# Fitting a helical minibinder to the loops of YneQ

The site on YneQ, a protein from Bacillota, posed a mixed chemical problem. Much of it consisted of loops, where backbone groups able to form hydrogen bonds lay among aromatic, aliphatic and charged side chains. A binder had to cover the nonpolar surface without leaving buried polar groups unpaired.

Target sequence: MAFGISRKELTAWKQKVKAGEVAFLTHFWLDDRFPDCNTVTKAGCIDIQKLVLWGKNYDLPPEWIDQKDGLPHFDLFGEKQKYILEQEGEWQQIERFQL

Starting binder, 93 residues: DLDFLEEYVKENFAGDENAQWIIMQFQELKFMVREYIESGQSRRTVIREYRQLVRSSLREVIPDASGAQARRYRRLFAYIFRRFVADINRVFQ

Here is the predicted structure of the unmutated complex.
Amino acid sequence: MAFGISRKELTAWKQKVKAGEVAFLTHFWLDDRFPDCNTVTKAGCIDIQKLVLWGKNYDLPPEWIDQKDGLPHFDLFGEKQKYILEQEGEWQQIERFQL
Amino acid sequence: DLDFLEEYVKENFAGDENAQWIIMQFQELKFMVREYIESGQSRRTVIREYRQLVRSSLREVIPDASGAQARRYRRLFAYIFRRFVADINRVFQ
Repeated sequence: MAFGISRKELTAWKQKVKAGEVAFLTHFWLDDRFPDCNTVTKAGCIDIQKLVLWGKNYDLPPEWIDQKDGLPHFDLFGEKQKYILEQEGEWQQIERFQL
Repeated sequence: DLDFLEEYVKENFAGDENAQWIIMQFQELKFMVREYIESGQSRRTVIREYRQLVRSSLREVIPDASGAQARRYRRLFAYIFRRFVADINRVFQ
């Protein structure tokens, strides 16, 4: 098994997003702007209105939705990342990436 | 350095179904190299572990690739490996 996210795991996430689910994919990531963060979670949904409403529940401005990677998503990191994954019941990703 | 590689993949593999996954692999490999360096591992060990990770990533895309696609993937990952080795050598100077 490859380190981090496998090709199949990304494909499975994309399939859920395209089906209209708000779906979550956590992976390792470094950004110099956020030196204390080493992971990011994509929270995506092809239905932009649904994603906007979902994000409102967590005080995520719709302006933060990234569409450049082909599928609309929020990039979650820091304190909100773990909190949102907990509220959404994504315990396996929390444990796997030690959030 | 990794921002250049991400742009390179976006421009040169734009229609490739695996392009996004390859970019994510670079992001995860950057984290892993930092972790190995911070763990106090020797330069030789860091390079060896990195080579194994690159080979593992190749194994995920090579089986489904045409001969031409496979050659492009091998060249890309060979280039990435050389870039990371150069960076690793600079850190250990």

All structures and binding effects described here were computed, and none was measured. Helix 2 of the binder made most of the starting contacts, with a few more from helix 3. Each step was made on the running best and compared with it.

## Step 1: V61I

V61I scored level with the starting design, which remained the running best. At this helix 3 position, valine only grazed target R7, and the extra carbon of isoleucine added no real contact.

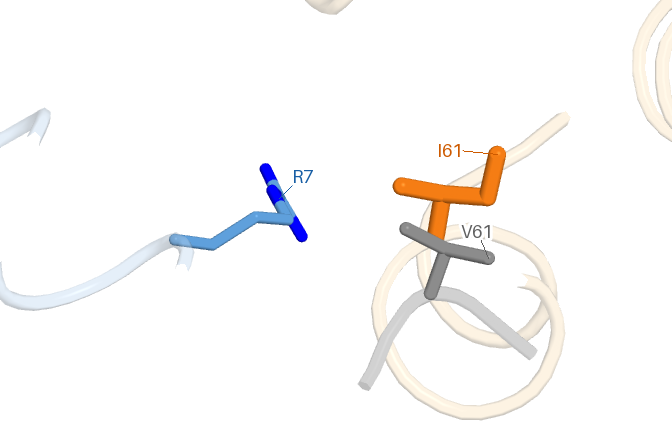
V61I beside target R7, with the old side chain in gray, the new one in orange and the target in blue. Only one of the repeated predictions is pictured each time, with dashes for its possible hydrogen bonds; the text counts only contacts that most of the models share.

## Step 2: M32L

M32L made little difference to the prediction and was not kept. Leucine rested against target F3 as methionine had, suggesting that either hydrophobic side chain could cover the ring from helix 2. Binder E60 also gained contact with target R7, to no evident benefit.

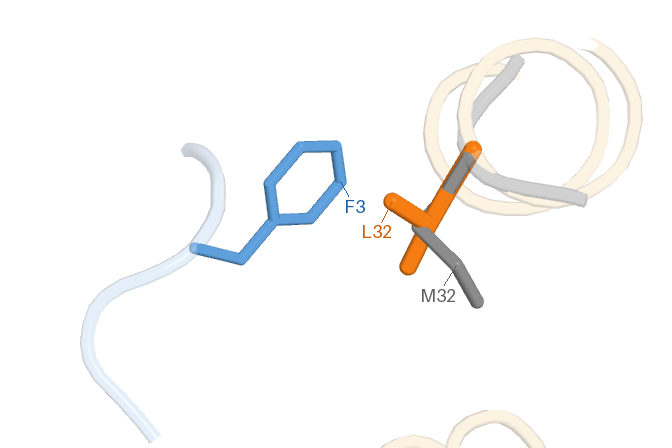
M32L next to target F3.

## Step 3: Q20D/M24L

Q20D/M24L scored above the starting design and became the running best. On helix 2, Q20 had touched target L10 and hydrogen-bonded to target K14. Aspartate formed a salt bridge with that lysine, despite lying near the negative target D69. Binder L24 kept methionine's contacts with target I5 and H27 but lost those with L10 and L25. The new charge pair was a plausible source of the gain, although this step did not separate the mutations.

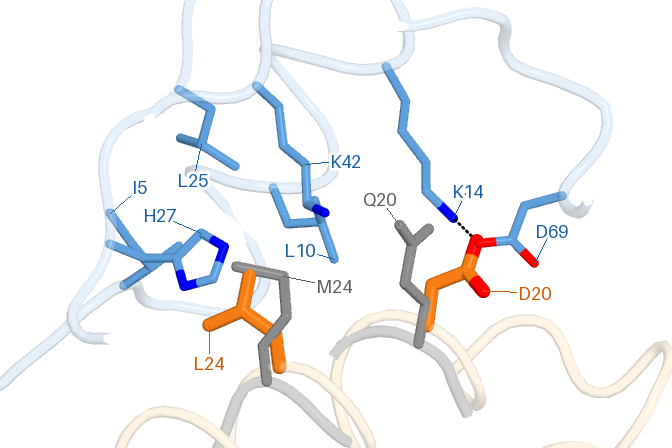
Q20D/M24L among target residues including I5, L10, K14, H27 and D69.

## Step 4: M32D

M32D was computed to be highly unfavorable and was discarded. Aspartate gave up methionine's contact with target F3, and binder E28 and L53 also lost touch with that ring. A short, charged side chain was probably a poor cover for an aromatic surface, and new contacts from binder Q25 and Q27 did not compensate.

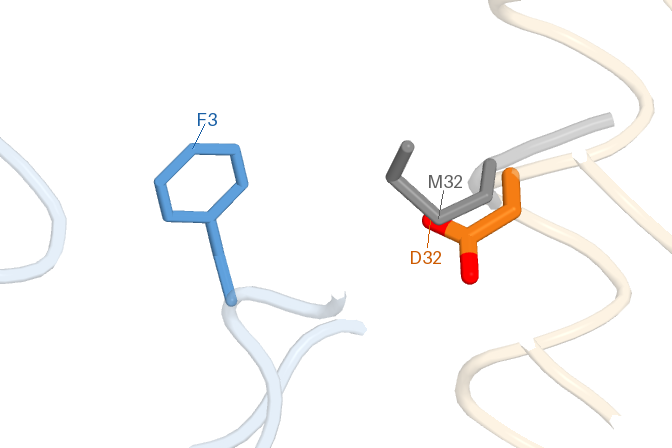
M32D next to target F3.

## Step 5: F26I

F26I came out ahead in the prediction and was carried forward. Neither side chain at this helix 2 position made lasting contact with YneQ. Nearby, binder Q25 gained a hydrogen bond to the backbone of target I5, while binder E28 lost contact with target F3. The helix may have settled differently, but the contacts gave no clear explanation.

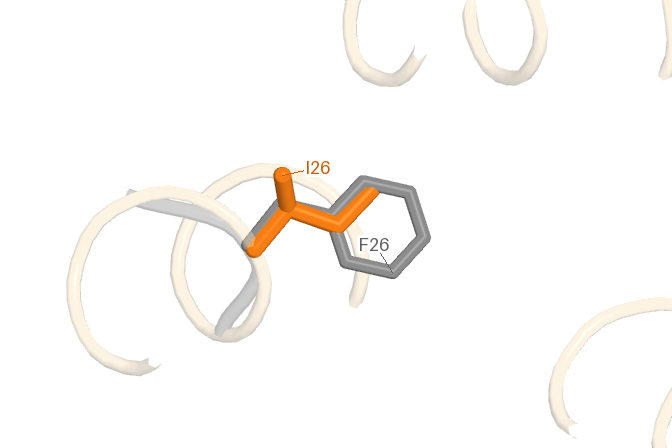
F26I, with no target residue near enough to be drawn.

## Step 6: Q52R

Q52R scored about the same as the running best, so glutamine stayed. Neither residue engaged the target steadily from this spot on helix 3. Binder Q25 lost its bond to the target I5 backbone at little apparent cost, a reason for caution in crediting that bond for step 5.

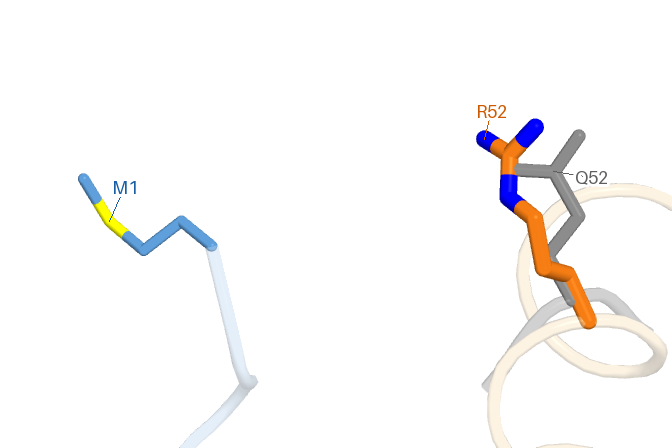
Q52R shown with target M1.

## Step 7: N18Q/M32Y

N18Q/M32Y was computed to be roughly neutral and was set aside. At position 18 on helix 2, both amides merely brushed target R7. Binder Y32 preserved the packing against target F3, reached F28 and hydrogen-bonded to the target backbone at A2, F3 and G4. Extra hydrogen bonds need not help, since polar groups must give up water to form them.

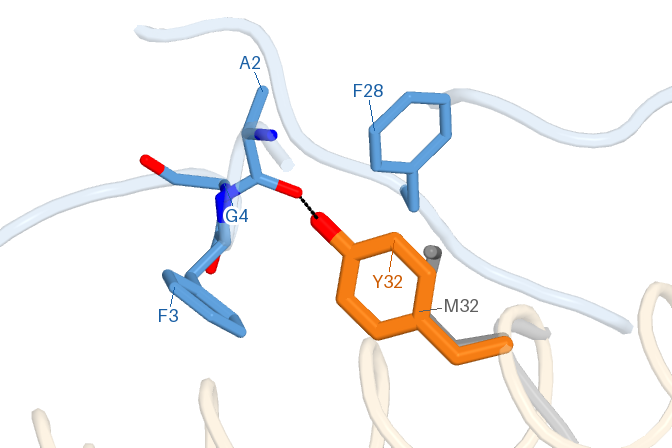
M32Y with target A2, F3, G4 and F28.

## Step 8: L24T/R34W

L24T/R34W scored below the running best and was dropped. In the running best's model, binder L24 touched target I5, L10 and H27, whereas the smaller, more polar threonine missed L10. Binder W21 and Q25 also lost their bonds to the target I5 backbone. Farther along helix 2, tryptophan lay against target L30 as R34 had. Thinner packing at position 24 was one possible cause, but either mutation could have contributed.

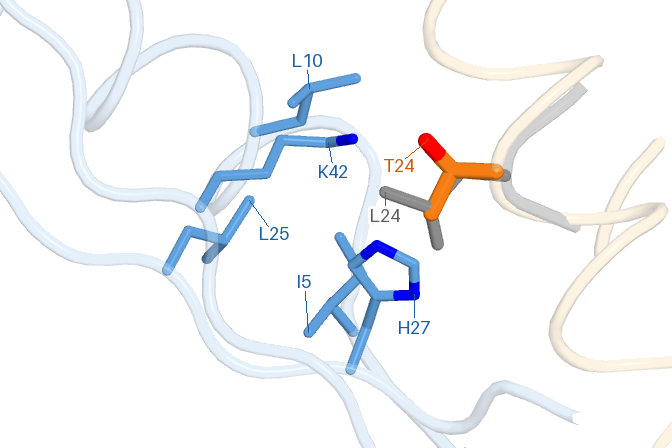
L24T among target I5, L10, L25, H27 and K42.

## Step 9: W21H/M32T

W21H/M32T came out far behind in the prediction and was not retained. On helix 2, histidine kept tryptophan's contacts with target S6, R7 and L10 and still bonded to the target backbone, though it offered a smaller ring. Binder T32 scarcely reached target F3, and binder Q25 and E60 each lost a hydrogen bond. The poorer cover of F3 echoed step 4, but the histidine may have shared the blame.

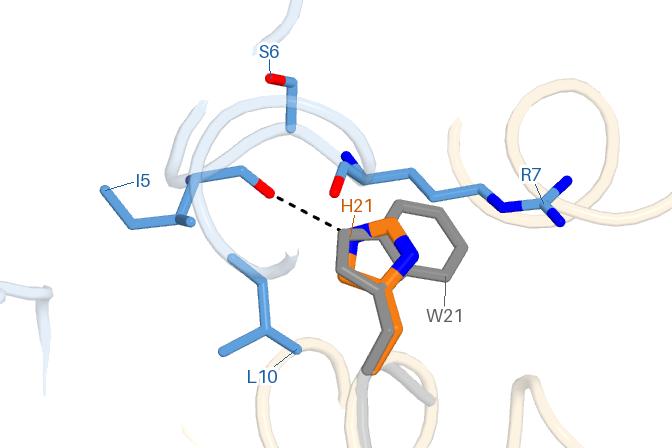
W21H with target I5, S6, R7 and L10.

## Step 10: D20N

D20N was computed to be unfavorable, so aspartate remained. Asparagine, similar in size but neutral, still lay against target K14 and could not form the salt bridge. This single mutation gave the clearest evidence that negative charge mattered at binder position 20.

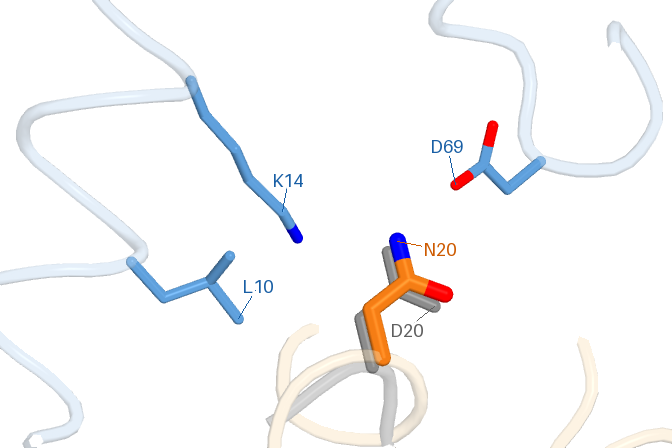
D20N near target L10, K14 and D69.

## Step 11: Q27H/L53A

Q27H/L53A scored above the running best and replaced it. On helix 2, Q27 had been only skimming target H27, F28 and W29, whereas the new histidine settled against W29, a contact that may suit a flat ring. On helix 3, alanine gave up leucine's contacts with target M1 and F3.

Meanwhile, binder W21 reached target A2, binder Q25 and E28 gained contacts with target F3, and binder L24 lost target I5. The smaller residue at 53 may have let the target's N-terminal loop rearrange, but neither mutation was tested alone.

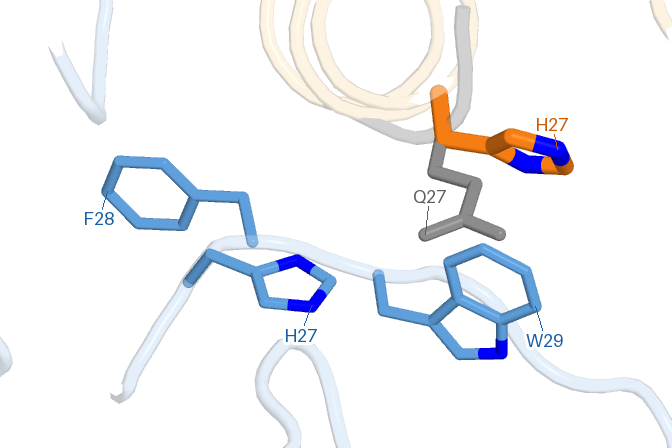
Binder mutation Q27H facing target H27, F28 and W29.

## Step 12: W21F/E28V

With W21F/E28V, the design scored far below the running best, which stayed in place. Phenylalanine lacked tryptophan's ring NH, and it lost the bonds to the target backbone at I5 and S6 along with contacts to A2 and L10. In mid-helix 2, valine still touched target F3 and F28 but could not replace glutamate's bonds to the backbone of I5 and F28. Both mutations removed partners for the target backbone, which probably explained the large drop.

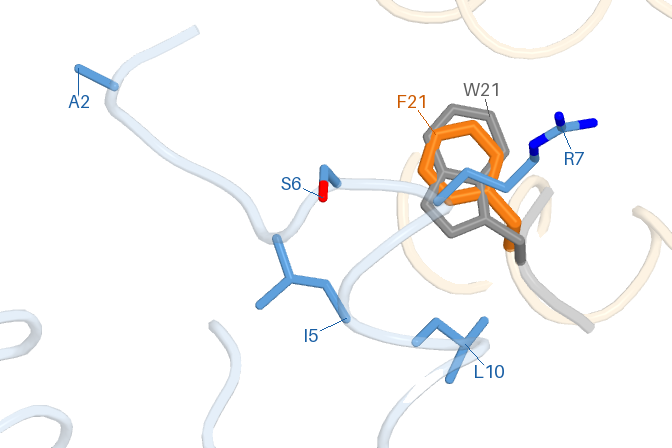
W21F with target A2, I5, S6, R7 and L10.

## Step 13: N18D/W21Y

N18D/W21Y came out about even in the prediction and was not adopted. Tyrosine touched only target S6 and R7, without tryptophan's backbone bonds, and binder E60 lost several contacts. However, binder D18 formed a salt bridge with target R7, which asparagine had hardly reached. A gain at one position may have offset a loss at the other.

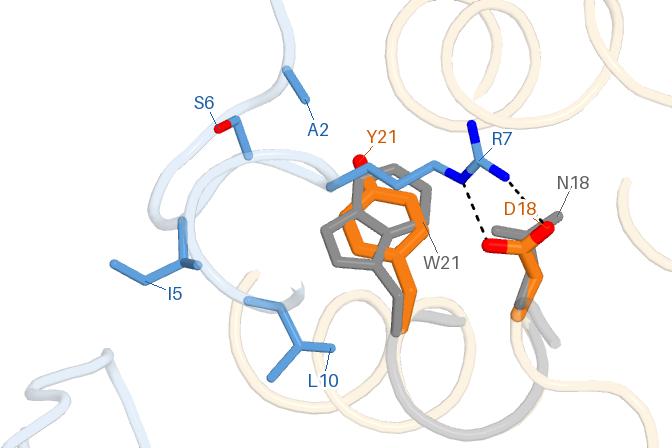
N18D/W21Y with target A2, I5, S6, R7 and L10.

## Step 14: L29F/F31L

L29F/F31L was computed to be strongly unfavorable and was left out. Binder L29 had touched target F3, but phenylalanine there found no steady partner. Also on helix 2, L31 met the same target residues as F31, namely F3, F28, L30 and N38, though without an aromatic face. Binder D20, W21 and Q25 each lost a contact, suggesting that the pair disturbed the fit along the helix.

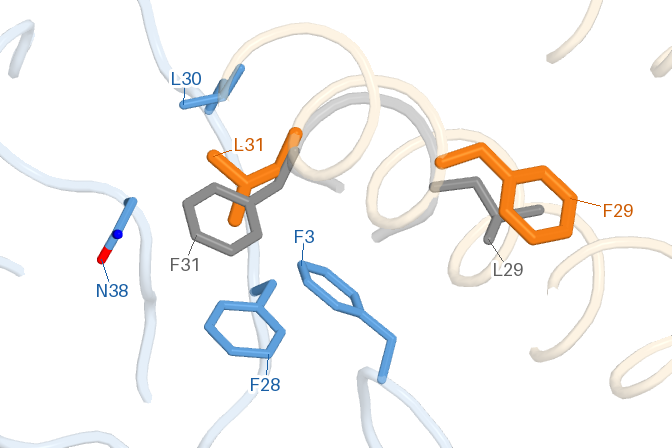
L29F/F31L beside target F3, F28, L30 and N38.

## Step 15: D20E/F31Q

D20E/F31Q fell far behind in the prediction and was discarded. Glutamate preserved the salt bridge with target K14. Glutamine lost target L30 and put a polar amide against target F3 and F28, while binder W21 and Q25 each lost a bond to the target backbone. Removing the ring at 31 seemed the likelier cause, though the longer acid at 20 could not be excluded.

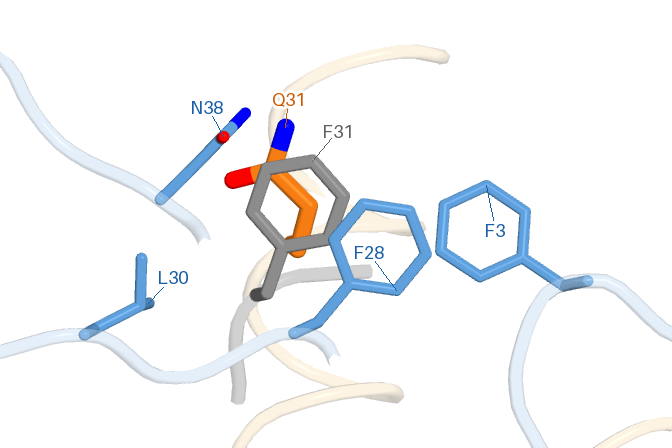
F31Q beside target F3, F28, L30 and N38.

## Step 16: F31Y

F31Y scored on a par with the running best, and phenylalanine was retained. Tyrosine kept the packing against target F3, F28, L30 and N38 and added a hydrogen bond to N38. Together with steps 14 and 15, this suggested that the ring mattered and the hydroxyl was simply tolerated.

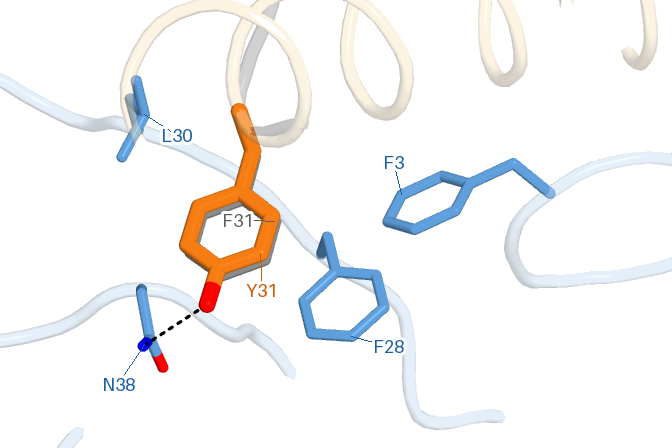
F31Y beside target F3, F28, L30 and N38.

## Step 17: M32V/D64N

M32V/D64N scored far below the running best and was rejected. Valine still touched target F3, although its short, branched side chain may have covered the ring less well than methionine. On helix 3, asparagine lost the salt bridge between binder D64 and target R7. Binder E28 also lost its packing against target I5. Either mutation, or both, could have caused the drop.

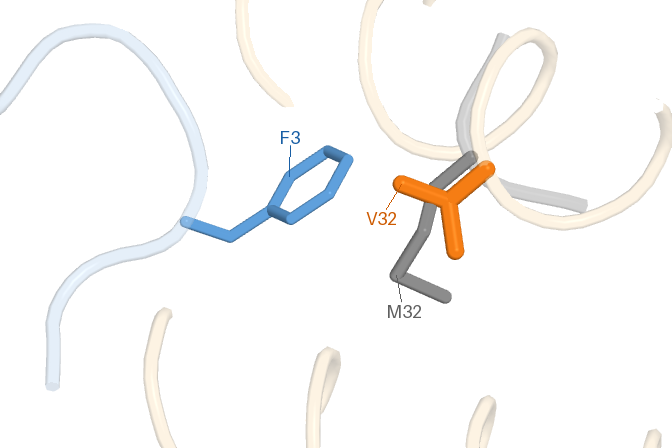
M32V next to target F3.

## Step 18: K10L/D20T

K10L/D20T came out behind in the prediction and was not kept. Binder position 10, on helix 1, had no steady target contact before or after. Binder T20 touched target L10 and K14 and replaced the like-charge approach to target D69 with a hydrogen bond, but it lost the salt bridge to K14. As in step 10, the missing charge was the likely cost.

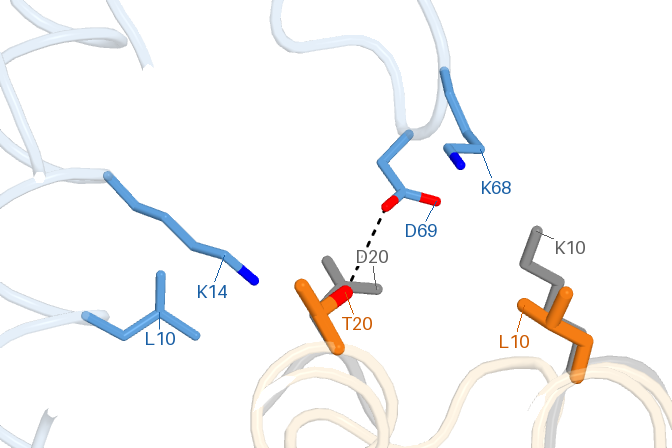
K10L/D20T shown with target L10, K14, K68 and D69.

## What the predictions favored at YneQ

The best design overall came from step 11 and carried Q20D/M24L/F26I/Q27H/L53A. It scored far above the starting design, and its interface was predicted with confidence.

Final binder sequence: DLDFLEEYVKENFAGDENADWIILQIHELKFMVREYIESGQSRRTVIREYRQAVRSSLREVIPDASGAQARRYRRLFAYIFRRFVADINRVFQ

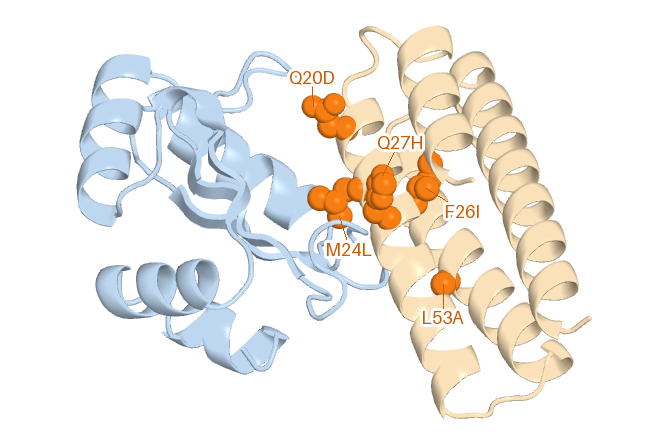
The whole final complex, with the target in pale blue, the binder in pale orange and the side chains that differ from the start as orange spheres.

Helix 2 carried most of the modelled interface. Around target F3 and F28, the predictions favored an aromatic residue at binder position 31 and a sizable, largely nonpolar one at 32, such as methionine, leucine or tyrosine. Along the target's loop backbone they favored hydrogen-bonding partners, supplied by binder W21 and E28 with support from E60. They also favored aspartate at binder position 20 opposite target K14 and, less certainly, at 64 opposite target R7.

Leucine at binder position 24, histidine at 27 and alanine at 53 were favored only as parts of paired mutations, while isoleucine at 26 helped without a steady target contact. The clearest things to avoid were aspartate at 32 and a neutral replacement for D20. Paired mutations also cast doubt on short, branched residues at 32, nonaromatic residues at 31, and removing the hydrogen-bonding groups at 21 and 28 together.